Biochemist: A loop phenylalanine, just after a pair of methionines, stands out at this site on the rhodanese domain-containing protein from Ostreococcus.

The target sequence is: MRASRARRDVAIAPSRRRRRAGHRRATDADGFWIPGPFLRPEGSPASESCTGPTVWRLMQTELAESGLEQIAPSRARAMATSNGWTLLDVRPRSDYRERHCWGAANAQYYRAMDARAPENWGKAALSAMMFPERVGKGYLNVTENENFMEEVLEAVEWGSKLIVYDDAGGVIGEPGVNFENGVQTPSLMAIYELAARGWGTENLLHMAGGLVYWDEVDRFDCGEIDASALEEEARADGASEGW

The starting design, a 94-residue minibinder, is: MKLENLIKLRIIIFQLQRSLTEVKERKRAEGDREGAAKAARALAKLEQIKYALPYNFDDPDIDVDEIFDKLEEIADEHKDDFDEEFDDIEEIRR

Backbone model:
């Protein structure tokens, strides 16, 4: 049974007060956050998708040159508990609700694609073939979340110390690894987006191995969000948002 | 890569994930923490490969044989722990 801390975890992240604080910082300077395509490395081909091999190769090269530190789940847990770092889960909302690192905030880097009108049925079929669990959750593929930065700023203050993770934890290419250009997952792409927008790379860490390592290798506690907590949160959000 | 190869890779990956999950769960029930962690790390590597495949499907430079070789390496590292004989990767690959 792992429900008790998960209830508190749900209530704390994402805080409605923290959302407003994050919006106030970005909004005070510019007045609004404009959704738009993710930032791309200089020199990436305009015709290639954001997950394309050239885009990723350039992106992971810049991440490697930035000196991005990758840390084990045990170290990430210690830093989040004692040193003011916030775990940031960049997976789709339904995955976060089901199970996440205890205490983590959520900001979706990719969002579940509208199943009625997938942008590319071929890509959707490939996704569903490789990730059948998505079908069980009601979606075939994911797409860029134009509101990623808004979700980050709703969950944390600008420039907060973040430990970013997803399910598997991507790999930056290194000699002796399986793929010459590493392994693309949302956590590394989210870090690229944050850094490209000026977050300050000294405030960004990547949790190697992602949730799988945290939950299945190290066996650290996970949180979840149940229906009653979601209903209470939805009522509060409806009263304050209506949007 | 060719769709035929992606299908073969999927078959191998899902077989490995199923077998390694059973090993992980058995090792945990036996109290073998180190053995369970070894299986869990292999499952994490497989999950990373799953992310790479659809995103790199159109990459003409991807070395499909290297991916098959890595999956064989994972299978060989764990074959003594599998409950049932694992299908020959070379036959699936063919």
């Amino acid at each position: 049974m792992r429900a008790s801390r998960a209830r508190r975890d749900v209530a704390i992240a994402p805080s409605r007060r923290r959302r407003r604080a994050g919006h106030r910082r970005a909004t005070d300077a510019d007045g609004f956050w404009i959704p738009g395509p993710f930032l791309r490395p200089e020199g990436s081909p305009a015709s290639e998708s954001c997950t394309g091999p050239t885009v990723w190769r350039l992106m992971q090269t810049e991440l490697a040159e930035s000196g991005l530190e990758q840390i084990a789940p045990s170290r990430a847990r210690a830093m989040a508990t004692s040193n003011g770092w916030t775990l940031l889960d960049v997976r789709p909302r339904s995955d976060y609700r089901e199970r996440h690192c205890w205490g983590a905030a959520n900001a979706q880097y990719y969002r579940a694609m509208d199943a009625r009108a997938p942008e590319n049925w071929g890509k959707a079929a490939l996704s569903a073939m490789m990730f059948p669990e998505r079908v069980g959750k009601g979606y075939l593929n994911v797409t860029e979340n134009e509101n990623f930065m808004e979700e980050v700023l709703e969950a944390v203050e600008w420039g907060s110390k973040l430990i970013v993770y997803d399910d598997a934890g991507g790999v930056i290419g290194e000699p002796g690894v399986n793929f010459e250009n590493g392994v693309q997952t949302p956590s590394l792409m989210a870090i690229y987006e944050l850094a490209a927008r000026g977050w300050g790379t000294e405030n960004l860490l990547h949790m190697a191995g992602g949730l799988v390592y945290w939950d299945e290798v190290d066996r650290f506690d996970c949180g979840e969000i149940d229906a009653s907590a979601l209903e209470e949160e939805a009522r509060a959000d409806g009263a304050s948002e209506g949007w | 890569m060719k769709l035929e190869n992606l299908i073969k890779l999927r078959i191998i990956i899902f077989q490995l994930q199923r077998s390694l999950t059973e090993v992980k769960e058995r090792k945990r029930a036996e109290g073998d923490r180190e053995g369970a962690a070894k299986a869990a790390r292999a499952l994490a590597k497989l999950e990373q490969i799953k992310y790479a495949l659809p995103y790199n499907f159109d990459d003409p430079d991807i070395d499909v044989d290297e991916i098959f070789d890595k999956l064989e390496e994972i299978a060989d590292e764990h074959k003594d722990d599998f409950d049932e004989e694992f299908d020959d990767i070379e036959e699936i690959r063919r």

Structural biologist: Computation, rather than measurement, supplies every structure here and every verdict on whether an edit strengthens binding, weakens it or leaves it alone. Each mutant is made from the best design so far, the incumbent, and compared with it.

Biochemist: What happens with R28N and E66Q in the binder?

Structural biologist: The modelled interface deteriorates. Arg28, in helix 1, forms a salt bridge and a backbone hydrogen bond with the target's Glu216, despite the like charge of the target's Arg219 nearby. The shorter, neutral asparagine only hydrogen-bonds to Arg219. Position 66, in helix 3, merely grazes the target either way. Losing Glu216 may be the cost, but the edits aren't separated.

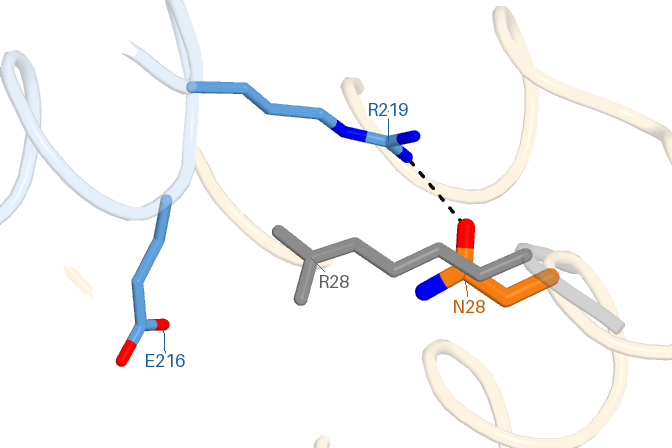
R28N beside the target's Glu216 and Arg219, with the old side chain gray, the new one orange and target residues blue. The close-ups each come from a single predicted structure, whose polar contacts are dashed; the text goes by what most predictions agree on, which may be fewer bonds.

Biochemist: And R10K with D63S?

Structural biologist: The pair is predicted to diminish binding. Arg10, in helix 1, lies against the target's Met129 and Met130 and hydrogen-bonds to the Met129 backbone. Lysine keeps the packing without that bond. Loop position 63 has no lasting target contact before or after. Either edit could be responsible.

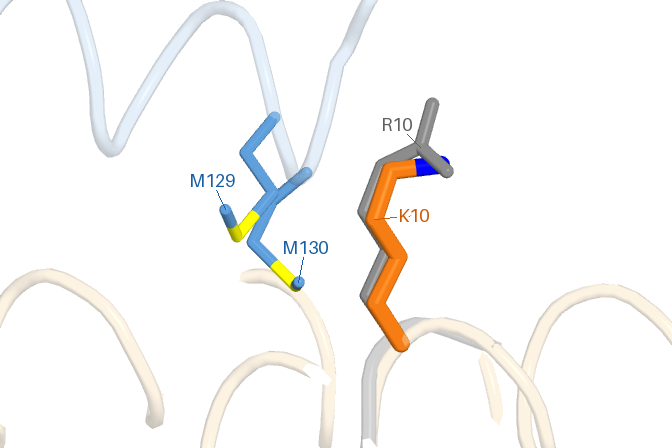
R10K with the target's Met129 and Met130.

Biochemist: What about R41H, in helix 2?

Structural biologist: The predicted effect is negative. Arg41 rests on the target's Tyr213 and Val217, whereas histidine reaches only Tyr213, and the binder's Ile67 also leaves the target's Phe179. Arginine's long hydrocarbon stem probably covers this nonpolar patch better than a compact ring does.

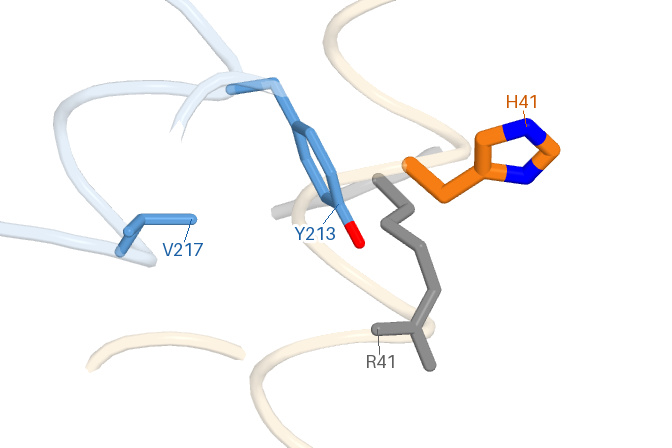
R41H with the target's Tyr213 and Val217.

Biochemist: How do L3I and A40S fare?

Structural biologist: The modelled interface deteriorates sharply. In helix 1, Leu3 brushes the target's Leu126, and isoleucine brushes Met129 as well. In helix 2, alanine and serine at 40 both sit against the target's Glu216 and Val217. Such similar contacts don't explain so large a loss.

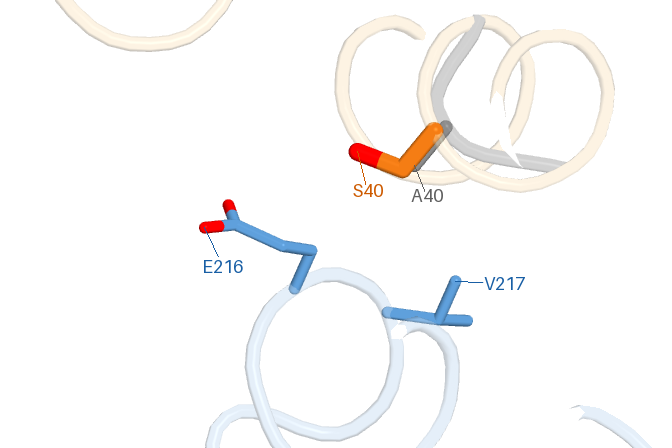
A40S with the target's Glu216 and Val217.

Biochemist: What does F14P do?

Structural biologist: It is predicted to diminish binding. Phe14, in helix 1, covers the target's Met130 and Pro132, while proline holds no stable contact. The binder shifts, and its Leu6 loses the target's Met129. Removing the ring probably costs hydrophobic packing, and proline, lacking a backbone NH, may also disturb the helix.

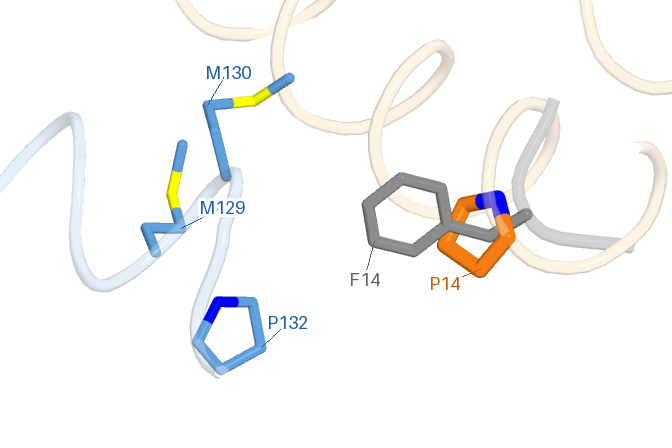
F14P with the target's Met129, Met130 and Pro132.

Biochemist: And R28F?

Structural biologist: Here the predicted effect is strongly negative. Phenylalanine leans on the target's Arg219 but gives up arginine's bonding to Glu216, and the binder's Arg41 loses the target's Val217. Along with the asparagine mutant, this suggests that a long, polar side chain suits this charged edge.

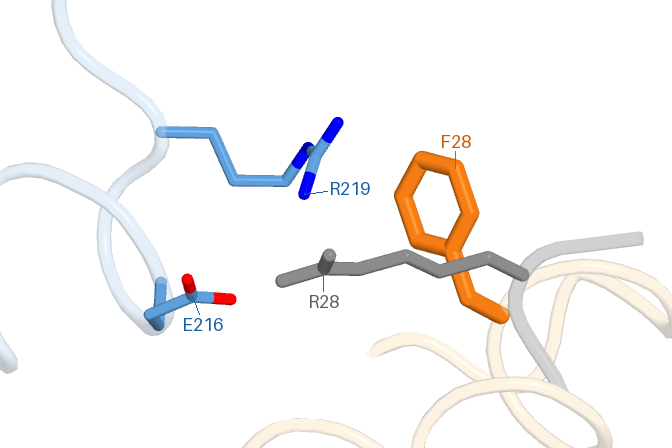
R28F with the target's Glu216 and Arg219.

Biochemist: What comes of K24I with I49A?

Structural biologist: The modelled interface deteriorates. Lys24, in helix 1, has a salt bridge to the target's Glu216, which isoleucine cannot form. In helix 2, Ile49 has no persistent contact, while alanine meets the target's Phe179 as the binder moves. However, the binder's Ala52 and Ile67 both lose that ring. The blame can't be assigned to one edit.

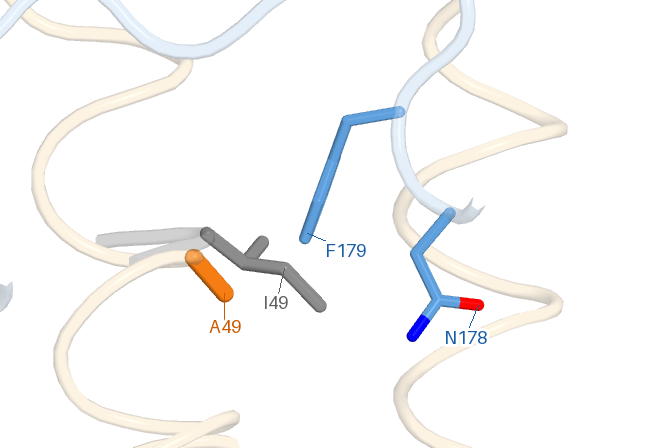
I49A with the target's Asn178 and Phe179.

Biochemist: How about Y51E, in helix 2?

Structural biologist: That is predicted to diminish binding greatly. Tyr51 nestles among the target's Phe131, Asp167, Ala168 and Pro186, hydrogen-bonding to Asp167. Glutamate loses most of that packing and brings negative charge near the target's Asp166 and Asp167, and the binder shifts. Loss of the ring and repulsion probably both contribute.

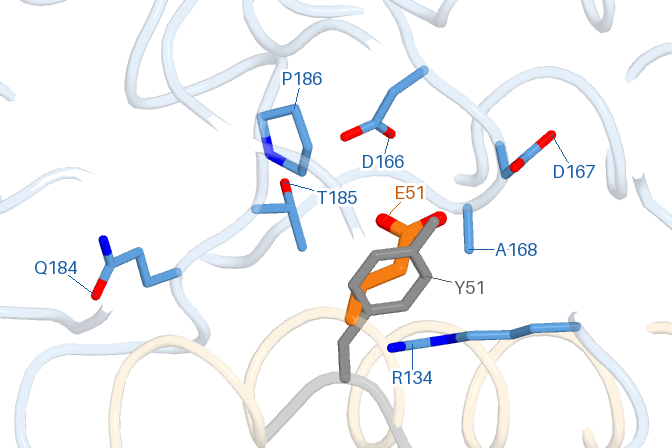
Y51E among target residues including Asp166, Asp167, Ala168 and Pro186.

Biochemist: And L6A together with K24Y?

Structural biologist: The predicted effect is heavily negative. In the incumbent, Leu6 of helix 1 presses on the target's Met129 and Met130, and Lys24 pairs with its Glu216. Alanine has less nonpolar surface and tyrosine lacks the charge, but the mutant can't be placed reliably, so its contacts are unknown.

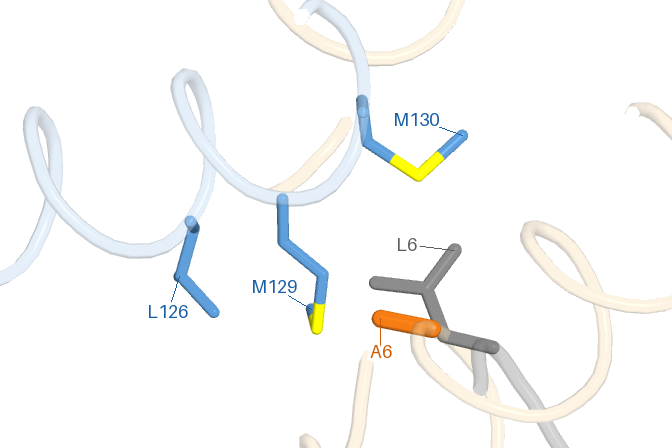
L6A with the target's Leu126, Met129 and Met130.

Biochemist: What does F14L give?

Structural biologist: The modelled interface deteriorates. Leucine doesn't maintain phenylalanine's contact with the target's Met130 and Pro132. The binder repositions, and its Tyr51 loses the target's Phe131. Since leucine is comfortable in helices, the missing aromatic bulk looks like the problem it shares with proline.

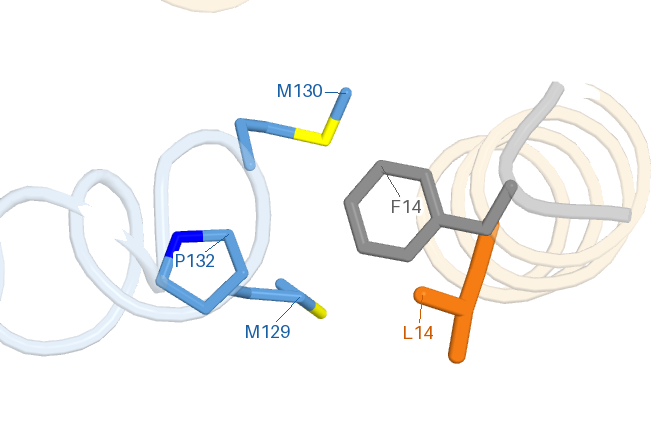
F14L with the target's Met129, Met130 and Pro132.

Biochemist: What about K50R, in helix 2?

Structural biologist: It is predicted to boost binding. Lys50 simply lies on the target's Phe131. Arginine keeps that contact and adds a hydrogen bond to the target's Met130 backbone and a salt bridge to its Glu133, probably because the broad guanidinium group can serve several partners at once. Elsewhere, the binder's Leu53 gains the target's Phe179 and its Asp61 pairs with the target's Arg57, although the bridge from Arg28 to Glu216 goes. This mutant becomes the incumbent.

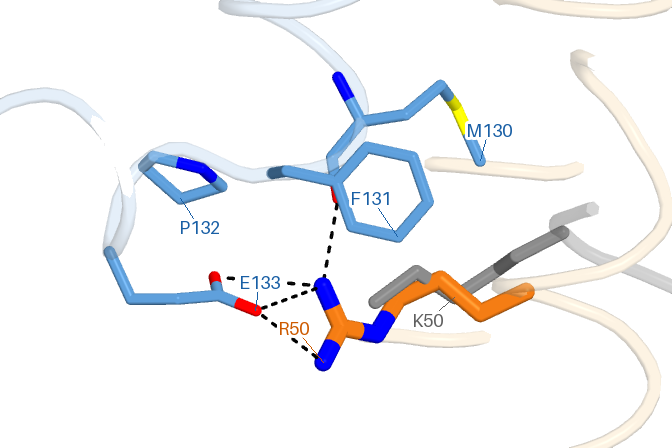
K50R with the target's Met130, Phe131, Pro132 and Glu133.

Biochemist: On that background, how do R10K and D59E do?

Structural biologist: The modelled interface deteriorates severely. This time Lys10 keeps the hydrogen bond to the target's Met129 backbone but loses the methionine packing. Loop residue 59 touches the target's Pro53 as either acid. The binder shifts, and its Ile7 and Leu53 lose their packing. Both mutants carrying Lys10 fare worse, but neither isolates it.

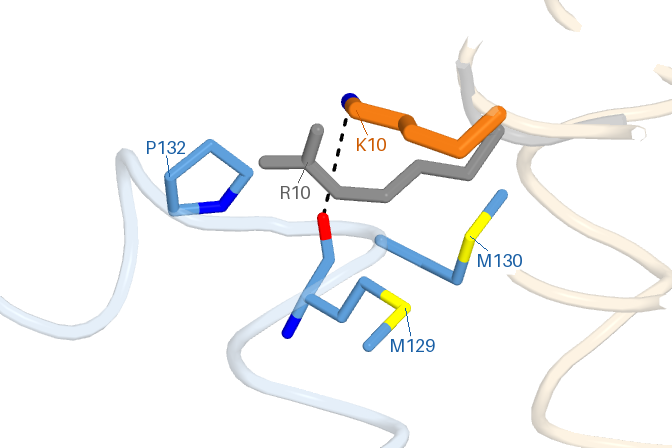
R10K with the target's Met129, Met130 and Pro132.

Biochemist: And N56D with D58P?

Structural biologist: Together they are predicted to diminish binding markedly. Asn56, in helix 2, hydrogen-bonds to the target's Gln184 backbone, and Asp58, in the following loop, skims the target's Pro53. No trustworthy binding position emerges for the mutant. Aspartate lacks asparagine's donor group and proline restricts the backbone, so either might be at fault.

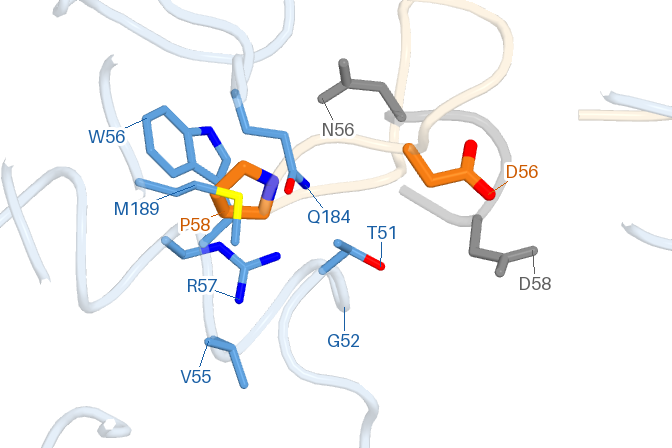
N56D and D58P laid onto the earlier design's pose, with target residues including Thr51, Gly52 and Gln184.

Biochemist: What is the effect of K70Y, in helix 3?

Structural biologist: The predicted effect is about neutral. Lys70 has no consistent target contact in the incumbent, and tyrosine picks up the target's Val177. That extra packing apparently adds little, and the edit isn't kept.

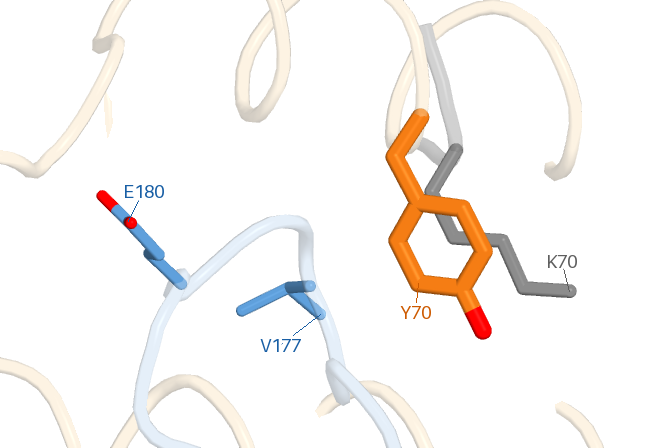
K70Y with the target's Val177 and Glu180.

Biochemist: And L53S with E66L?

Structural biologist: The modelled interface holds roughly steady. Leu53, in helix 2, contacts the target's Met130 and Phe179, while serine only grazes Met130. Glu66 rests on the target's Val177, while leucine just brushes its Asn178. New packing by the binder's Arg41, Arg50 and Tyr55 may compensate. The incumbent stays.

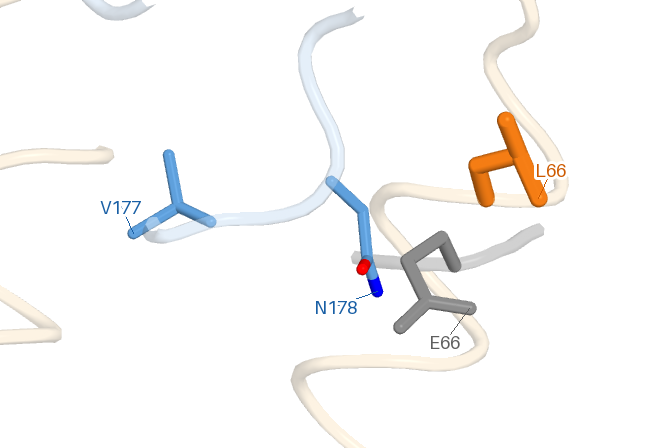
E66L with the target's Val177 and Asn178.

Biochemist: How does A40I fare?

Structural biologist: It is predicted to diminish binding. Ala40 now only skims the target's Glu216 and Val217. Isoleucine packs against both, but the binder's Arg41 loses Val217. Alanine may suit by being small, nonpolar and helix-friendly, which would also fit the serine mutant.

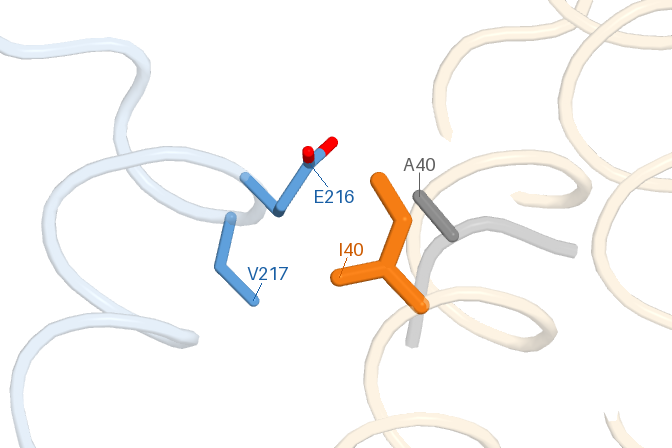
A40I with the target's Glu216 and Val217.

Biochemist: What about Y51N?

Structural biologist: The predicted effect is large and negative. Tyrosine spans the target's Phe131, Asp167 and Ala168, whereas asparagine retains only Phe131, and the binder moves. Asparagine is uncharged, so repulsion alone is unlikely to explain the glutamate result. Both point to the value of the large ring.

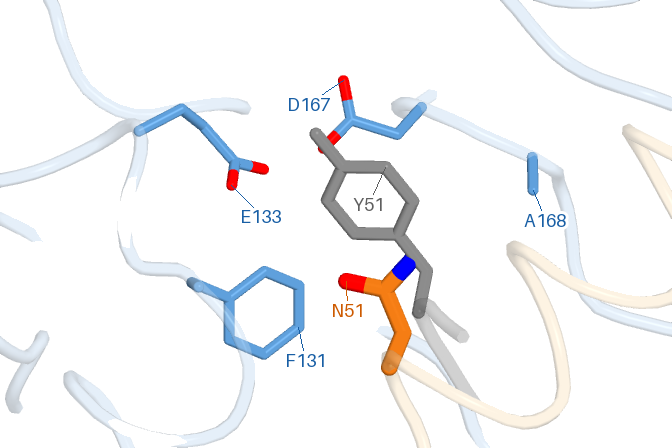
Y51N with the target's Phe131, Glu133, Asp167 and Ala168.

Biochemist: And R10M with K70E?

Structural biologist: The modelled interface improves, and both edits are carried forward. Met10 gives up arginine's hydrogen bond and packing with the target's Met129, keeping Met130. Glu70, replacing a lysine without stable contacts, sits near the like-charged Glu180 of the target. Elsewhere, the binder's Leu3 and Tyr55 gain the target's Leu126 and Met189, respectively, and Tyr51 hydrogen-bonds to the target's Glu133, while Leu6 and Phe14 lose some packing. An uncharged, flexible chain may suit the methionine patch, but the local contacts don't explain the gain, and neither edit can take sole credit.

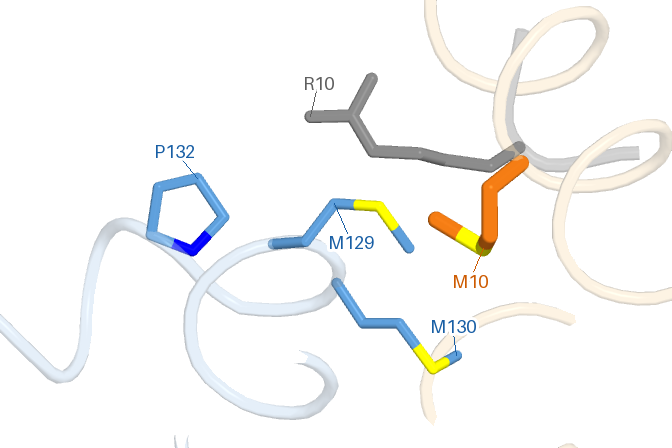
R10M with the target's Met129, Met130 and Pro132.

Biochemist: Which design is best overall?

Structural biologist: That one, carrying K50R, R10M and K70E. It is predicted to bind better than the start, and its interface is modelled with confidence.

Its sequence is: MKLENLIKLMIIIFQLQRSLTEVKERKRAEGDREGAAKAARALAKLEQIRYALPYNFDDPDIDVDEIFDELEEIADEHKDDFDEEFDDIEEIRR

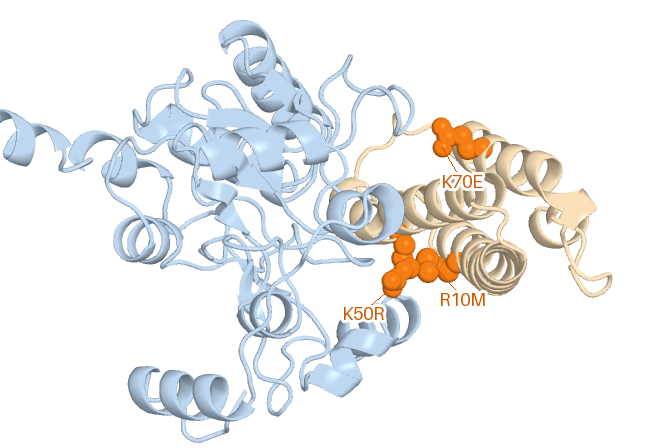
The final complex, with the target pale blue, the binder pale orange and side chains that differ from the start as orange spheres.

Biochemist: So what does this target want from a binder?

Structural biologist: The predictions favor an aromatic ring at binder position 51 and arginine at 50, both against the target's Phe131 and bonding to its Glu133. The target's Met130 takes nonpolar side chains at 6, 10 and 14, with phenylalanine preferred at 14. Along the target's Tyr213 to Arg219 stretch, they favor alanine at 40, long arginines at 28 and 41 and, less certainly, lysine at 24 facing Glu216. The binder's Tyr55 and Asn56 engage the target's Gln184, and Ile49, Leu53 and Ile67 meet its Phe179, though these roles aren't tested singly. Position 70 looks tolerant. The changes to avoid are smaller or acidic residues at 51, loss of the ring at 14, a phenylalanine at 28 and branched bulk at 40.